Designing a helical minibinder against an iron-only hydrogenase system regulator

The chemical problem at this site was how to fit helices against a mixed surface: strands rich in isoleucine and valine, bordered by loops bearing lysine, arginine, histidine and glutamate. The target was the iron-only hydrogenase system regulator from Eubacteriales, possibly a single domain of it.

Target sequence: MSAEVENRIAVISIIIEELKNAGRINELLSENAEHIIGRMGIPHRHRDLSIICIVLDAPMDVVSSLSGKIGMIDGVTSKTVTGKKSYKNQKPF

Starting binder, a 79-residue minibinder: SSFEEIVEAAIDAIEQFIEELEDEDDDDDEEIIEILAEALAAAIVEAADEGELTKEEIRQLLRELRRAFEDILRRRRKQ

Predicted complex (target, then binder):
Amino acid sequence: MSAEVENRIAVISIIIEELKNAGRINELLSENAEHIIGRMGIPHRHRDLSIICIVLDAPMDVVSSLSGKIGMIDGVTSKTVTGKKSYKNQKPF
Amino acid sequence: SSFEEIVEAAIDAIEQFIEELEDEDDDDDEEIIEILAEALAAAIVEAADEGELTKEEIRQLLRELRRAFEDILRRRRKQ
């Protein structure tokens, strides 16, 4: 019996051109922490740019909402890639 | 193990993608970084879906990719 929403693996790659935007991004990530499996950050050496990859295990509503909120931030470029497999029941404990 | 094979495949995909970028001499750093960020996202998603990785395995995948990505960038700077 599947009354639960189906989750997917998704990755949002975030490029931060100015560190002033890191606070807003961290707030958005904190608000969605229950869906974040992990994050990876790689600094860019020439301009203090950073790449942050956020791996989500979440319903598509959550992925789309978070992607949209990040996309509203000036000075931030992002790309979201969504997996095609669904995870319907218990996720890794 | 199949997890190790999945990690190696993801690293290989990123390396191949970076090599293809080196054929385009007219890039600035911002465009290259955007393209690499997309490639990282795609590699992670494909590895997780293909391997049906657990949360712990995905976290380990991220650690391995970060190390490999830093190694790749270090090699580019030495050229």

The binder met the target mainly through its second and third helices. Each candidate added mutations to the working design, the best found so far. All structures and binding effects were computed, not measured.

Candidate 1 changed Ala42 to Glu, Asp49 to Glu and Glu52 to Gly, and was predicted to bind far more weakly than the start. The binder shifted pose, losing the hydrogen bonds from position 49 to the backbone of target Lys84 and Lys85, and the salt bridge from position 52 to Lys85. The shift obscured which mutation was responsible.

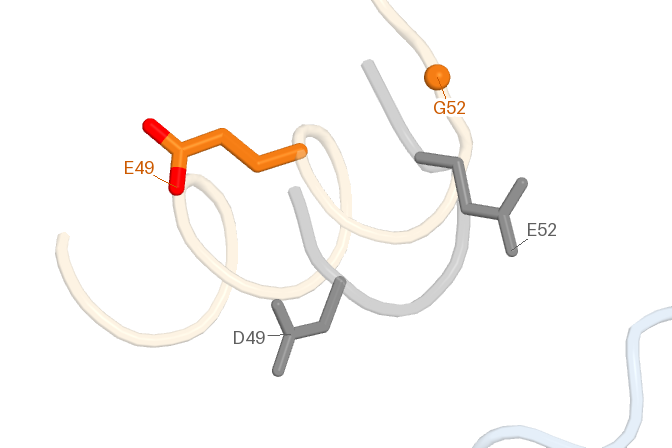
Asp49 to Glu and Glu52 to Gly, with the old binder overlaid on the new pose, old side chains gray and new orange; target residues, blue in close-ups, are too distant to appear. Each close-up shows one of several predicted models, with close polar atoms joined by dashes; the discussion ignores those that don't recur across predictions.

Candidate 2 (Leu40 to Tyr, Asp49 to Glu, Leu62 to Met) was likely beneficial for binding and became the working design. Glu49 kept the backbone hydrogen bonds to target Lys84 and Lys85, so that mutation alone probably had not caused the earlier loss. Tyr40 lay against target Cys53, which the flexible Met62 now also reached, perhaps filling the space better.

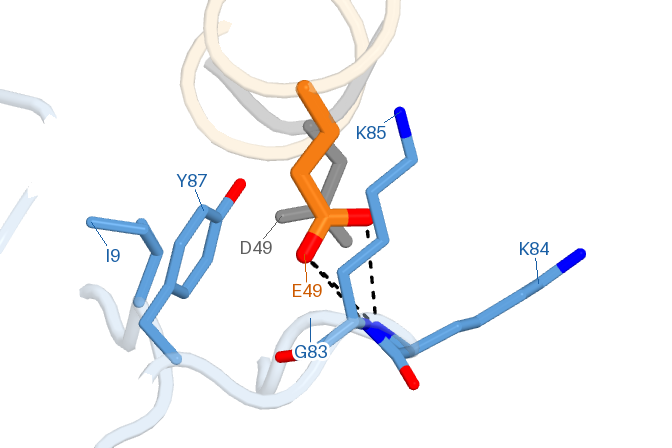
Asp49 to Glu beside target Gly83, Lys84 and Lys85.

In candidate 3, the model indicated that Asp29 to Glu, Glu30 to Tyr and Glu70 to Ile increased binding, and all were carried forward. The longer Glu29 formed a salt bridge with target Arg47 and a hydrogen bond to His44. Tyr30 removed a negative charge near target Glu17, hydrogen-bonded to it and Thr77, and covered Ile15 and Leu49. Ile70 gave target Ile42 a nonpolar partner. Any of these could have contributed.

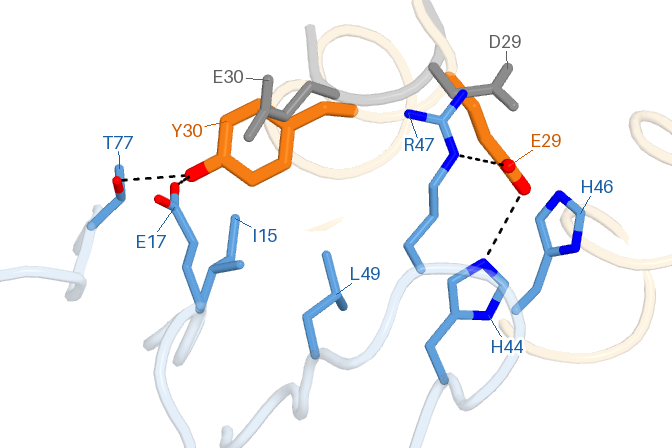
Glu30 to Tyr and Asp29 to Glu among target Ile15, Glu17, His44, Arg47 and Thr77.

Candidate 4, Ala41 to Gly with Glu49 to Phe, was predicted to be far weaker than the working design. The model could not place it reliably. Glycine removed the methyl group facing target Val11 and Val81 and tends to loosen helices, while a phenylalanine side chain cannot replace a carboxylate's hydrogen bonds.

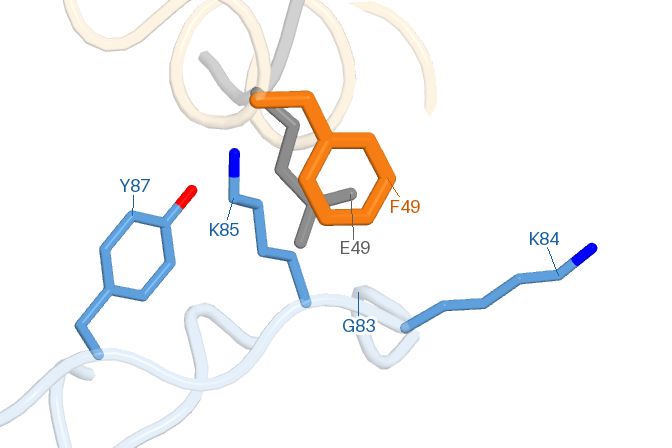
Glu49 to Phe, shown with target Gly83, Lys84, Lys85 and Tyr87.

Candidate 5 (Asp27 to Leu, Leu73 to Met, Arg77 to Phe) was likely neutral for binding and was not kept. Loop position 27 stayed clear of the target, Met73 touched target His44 as leucine had, and position 77 traded target His46 for His44. This edge appeared tolerant.

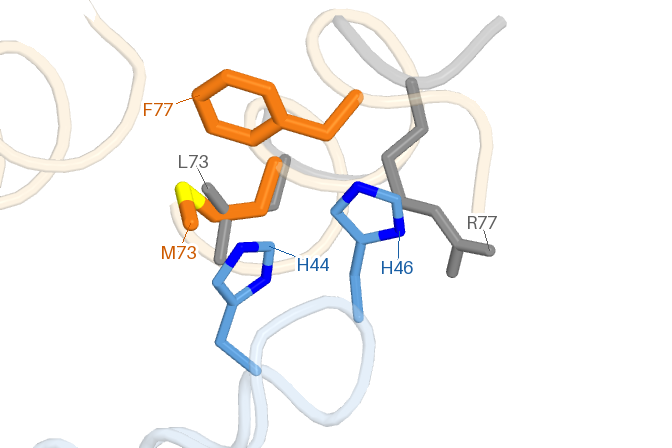
Leu73 to Met and Arg77 to Phe near target His44 and His46.

According to the model, Glu38 to Asp, Tyr40 to Asn and Met62 to Glu in candidate 6 sharply decreased binding. Asp38 still met target Lys79, but Asn40 left Met40 and only grazed Cys53, while Glu62 lost target Arg39 and Val55. Polar groups probably suited this largely nonpolar patch poorly, since burying them costs hydration.

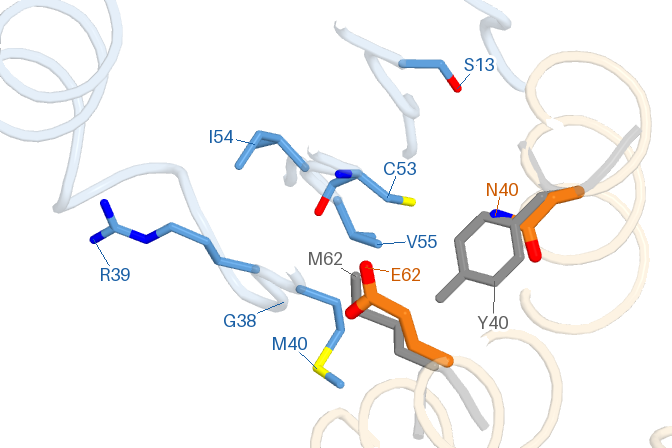
Met62 to Glu and Tyr40 to Asn around target Gly38, Met40, Cys53 and Val55.

Candidate 7, Phe17 to Ala with Lys55 to His, was predicted to bind more strongly and became the working design. His55, on the third helix, kept lysine's contact with target Ile37, reached Lys91 and hydrogen-bonded to Asp57. Binder Thr54 also gained target Phe93. Position 17, on the first helix, never engaged the target, making histidine the more direct explanation, although an indirect effect of alanine remained possible.

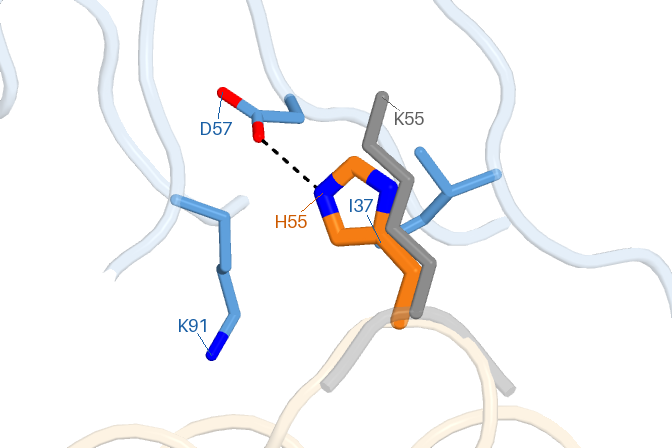
Lys55 to His with target Ile37, Asp57 and Lys91.

Candidate 8 (Ile14 to Leu, Val45 to Ile, Phe69 to Val) was likely detrimental to binding. Position 14 lay outside the interface, and Ile45 extended its reach to target Ile9, Thr82 and Gly83. The smaller Val69, however, lost target Ile51, and binder Arg66 and Ile70 slipped off target Ile42, suggesting that the third helix was less well seated.

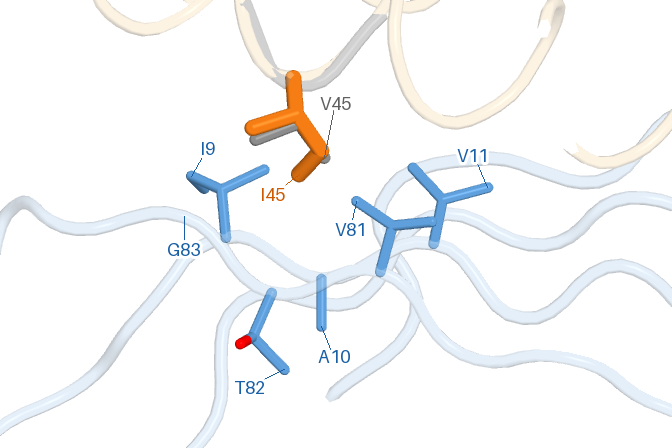
Val45 to Ile among target Ile9, Val11, Val81, Thr82 and Gly83.

For candidate 9, the model suggested that Ala37 to Leu, Glu56 to Arg and Phe69 to Val decreased binding. Arg56 made no lasting target contact. Leu37 pressed against target Ser13, while binder Tyr30 lost its hold on target Ile15 and Glu17. Val69 again fell short of target Ile51, making it the shared suspect.

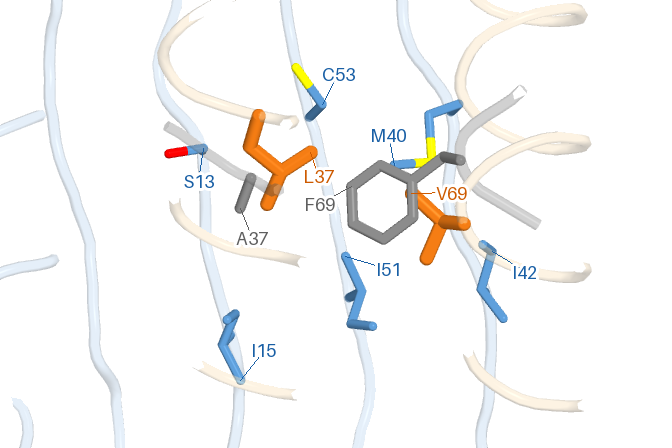
Phe69 to Val and Ala37 to Leu near target Ser13, Ile15, Ile42 and Ile51.

Candidate 10, with Glu34 to Val, Ala42 to Val and Glu52 to Leu, was predicted to be equivalent to the working design and was set aside. Val34 touched target Ile15 as glutamate had, Val42 sat closer to Val81, and Leu52 merely brushed Phe93. Extra hydrophobicity here offered no evident advantage.

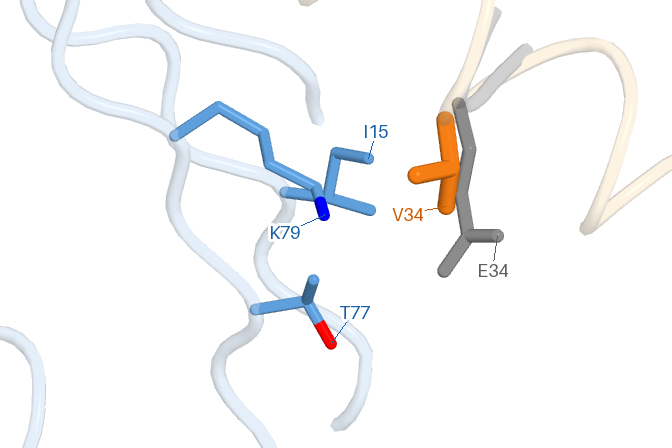
Glu34 to Val beside target Ile15, Thr77 and Lys79.

Candidate 11 (Tyr30 to Gln, Ile33 to Phe, Tyr40 to Asp) was likely detrimental to binding. Gln30 preserved the hydrogen bonds to target Glu17 and Thr77 but not the ring's coverage of Ile15 and Leu49. Phe33 picked up target Leu49 yet also left Ile15, and Asp40 scarcely reached Met40 and Cys53. Lost nonpolar contact was a plausible cause.

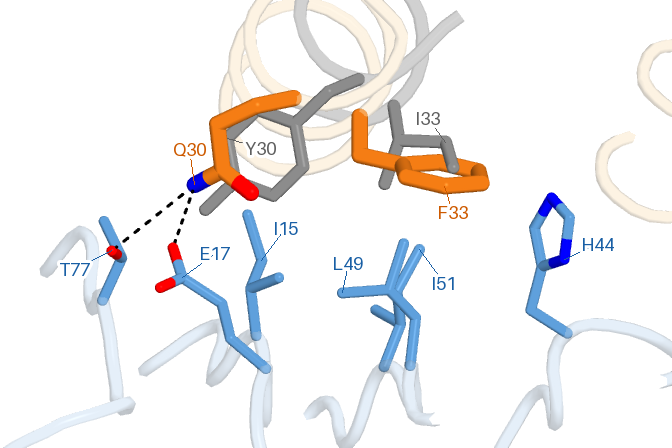
Tyr30 to Gln and Ile33 to Phe among target Ile15, Glu17, Leu49 and Thr77.

In the model, candidate 12, Ala37 to Leu with Val45 to Ile, left binding about the same and was not adopted. Leu37 reached target Ser13, Ile15 and Ile51, and Ile45 added Thr82 and Gly83, to no net benefit. That this pair was tolerated further implicated Phe69 to Val in candidates 8 and 9.

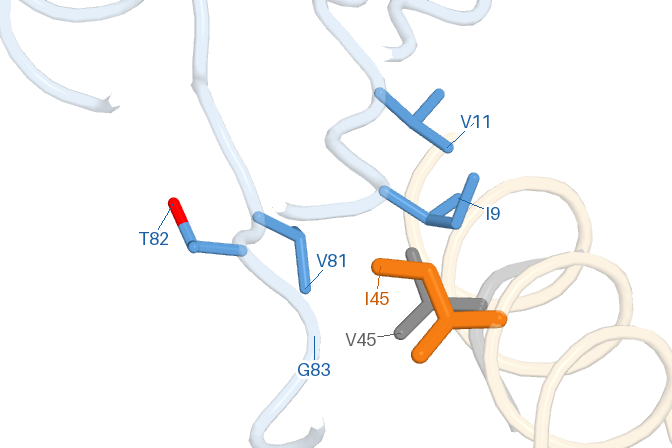
Val45 to Ile against target Val11, Val81, Thr82 and Gly83.

Candidate 13, Ile11 to Val with Glu57 to Gln, was predicted to bind about as well as the working design, which stayed in place. Both mutations were conservative, and neither position engaged the target before or after.

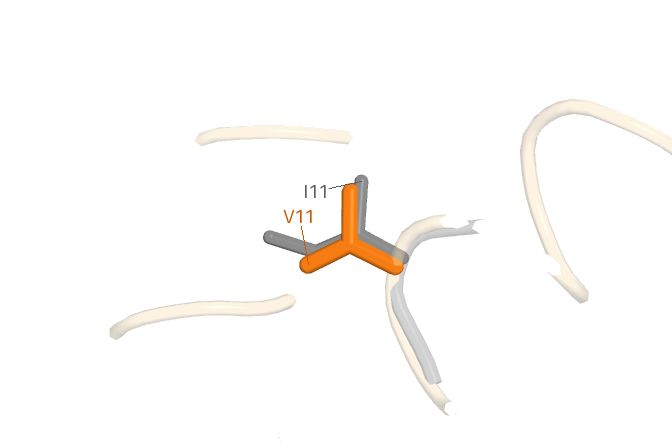
Binder Ile11 to Val, with no target residue near enough to draw.

Candidate 14 (Glu34 to Lys, Arg59 to Gln, Ile70 to Phe) was likely unfavorable for binding. Gln59 retained the hydrogen bond to the backbone of target Ile37 but lost arginine's packing against that residue. Lys34 and Phe70 kept their target partners, Ile15 and Ile42. These modest contact changes did not fully explain the decline.

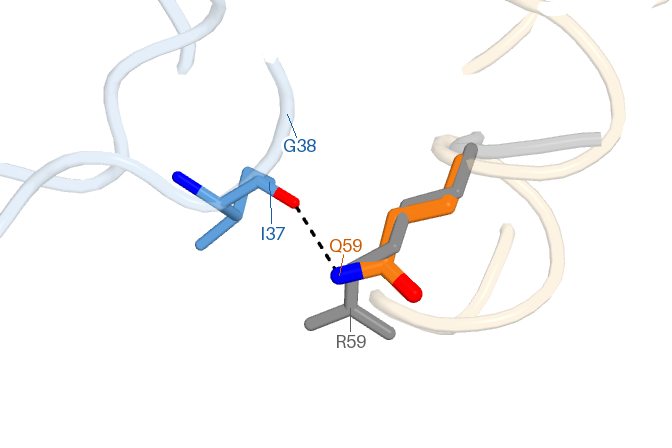
Arg59 to Gln beside target Ile37 and Gly38.

According to the model, Ile44 to Lys and Glu49 to Lys in candidate 15 greatly decreased binding. No dependable arrangement of the complex emerged. One lysine replaced a hydrophobic partner of target Val11, and the other reversed the charge facing target Lys84 and Lys85. Either could have been disruptive.

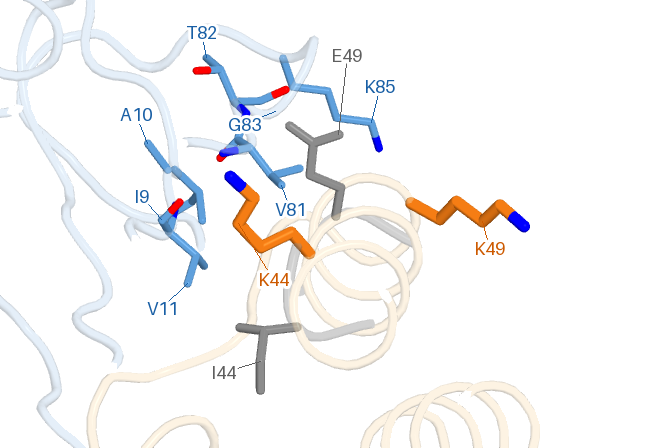
Glu49 to Lys and Ile44 to Lys, overlaid on the earlier pose near target Val11, Val81 and Lys85.

Candidate 16, with Glu29 to Met, Glu49 to Asn and Leu53 to Phe, was predicted to be far weaker than the working design. Met29 gave up the salt bridge to target Arg47, and the neutral Asn49 bonded to the backbone of Lys84 but no longer Lys85. Position 53 lost its backbone hydrogen bond to target Lys91. Both ends of the second helix thus seemed less firmly anchored.

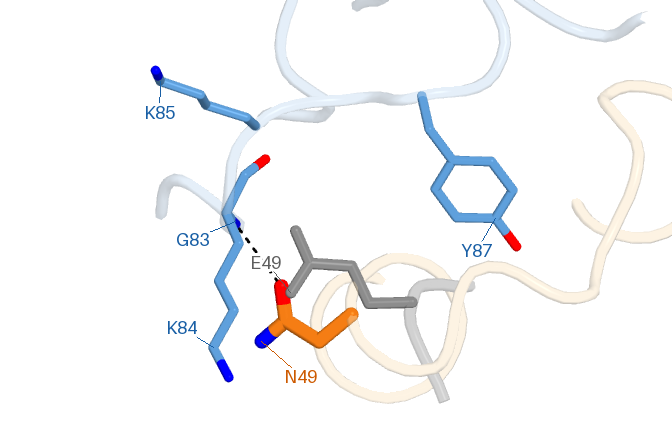
Glu49 to Asn beside target Gly83, Lys84 and Lys85.

Candidate 17 (Glu52 to Asp, Thr54 to Gln, Ile70 to Tyr) was likely detrimental to binding. Asp52 made only glancing contacts, Gln54 lost target Phe93, and Tyr70 moved from target Ile42 to Pro43. As in candidate 14, an aromatic ring at position 70 accompanied a decline, though other mutations did too.

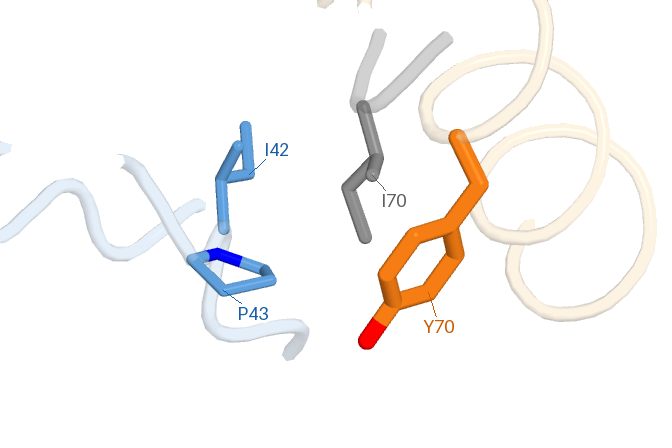
Ile70 to Tyr near target Ile42 and Pro43.

For candidate 18, the model indicated that Glu29 to Ser and Glu49 to Arg sharply decreased binding. Ser29 held target Arg47 by a hydrogen bond rather than a salt bridge. Arg49 disengaged from the target altogether, probably because a cation suited neither the loop's lysines nor its backbone NH groups.

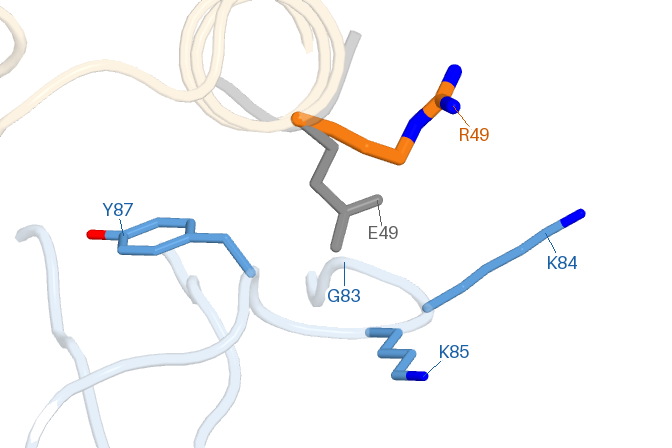
Glu49 to Arg, shown with target Gly83, Lys84, Lys85 and Tyr87.

Candidate 7 was therefore the best overall, with a confidently modelled interface and much stronger predicted binding than the start. It carried Phe17 to Ala, Asp29 to Glu, Glu30 to Tyr, Leu40 to Tyr, Asp49 to Glu, Lys55 to His, Leu62 to Met and Glu70 to Ile.

Final sequence: SSFEEIVEAAIDAIEQAIEELEDEDDDDEYEIIEILAEAYAAAIVEAAEEGELTHEEIRQLMRELRRAFIDILRRRRKQ

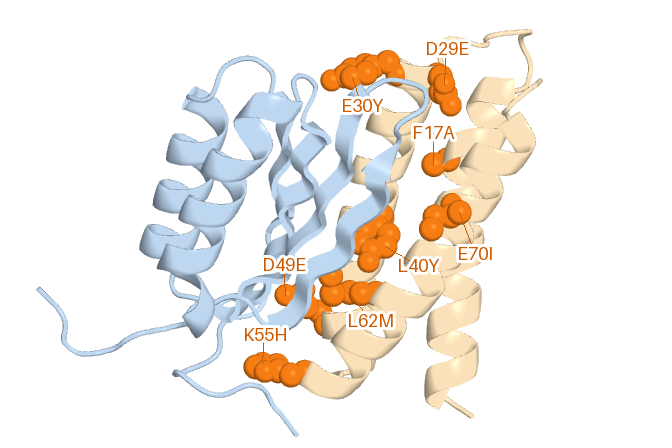
The final complex, with target pale blue, binder pale orange and side chains differing from the start as orange spheres.

The predictions favored a nonpolar center held between acidic anchors, though no mutation was tested alone. The clearest preference was a carboxylate at binder position 49, facing the backbone of target Lys84 and Lys85; every candidate without one fell sharply. At the helix's other end, the predictions favored Glu29 opposite target Arg47, and Tyr30 combining hydrogen bonds with coverage of target Ile15.

In between, the favored binder placed Ala41, Ile44 and Val45 over target Val11, and large, mostly nonpolar side chains at positions 40 and 62 around target Met40 and Cys53. Its third helix offered His55 to target Asp57, Arg59 to Ile37, Phe69 to Ile51 and Ile70 to Ile42. The predictions argued against neutralizing or reversing the charge at binder position 49, putting small polar or charged residues in the nonpolar center, and shrinking Phe69. Extra bulk at positions 37, 42 and 45 brought no predicted gain.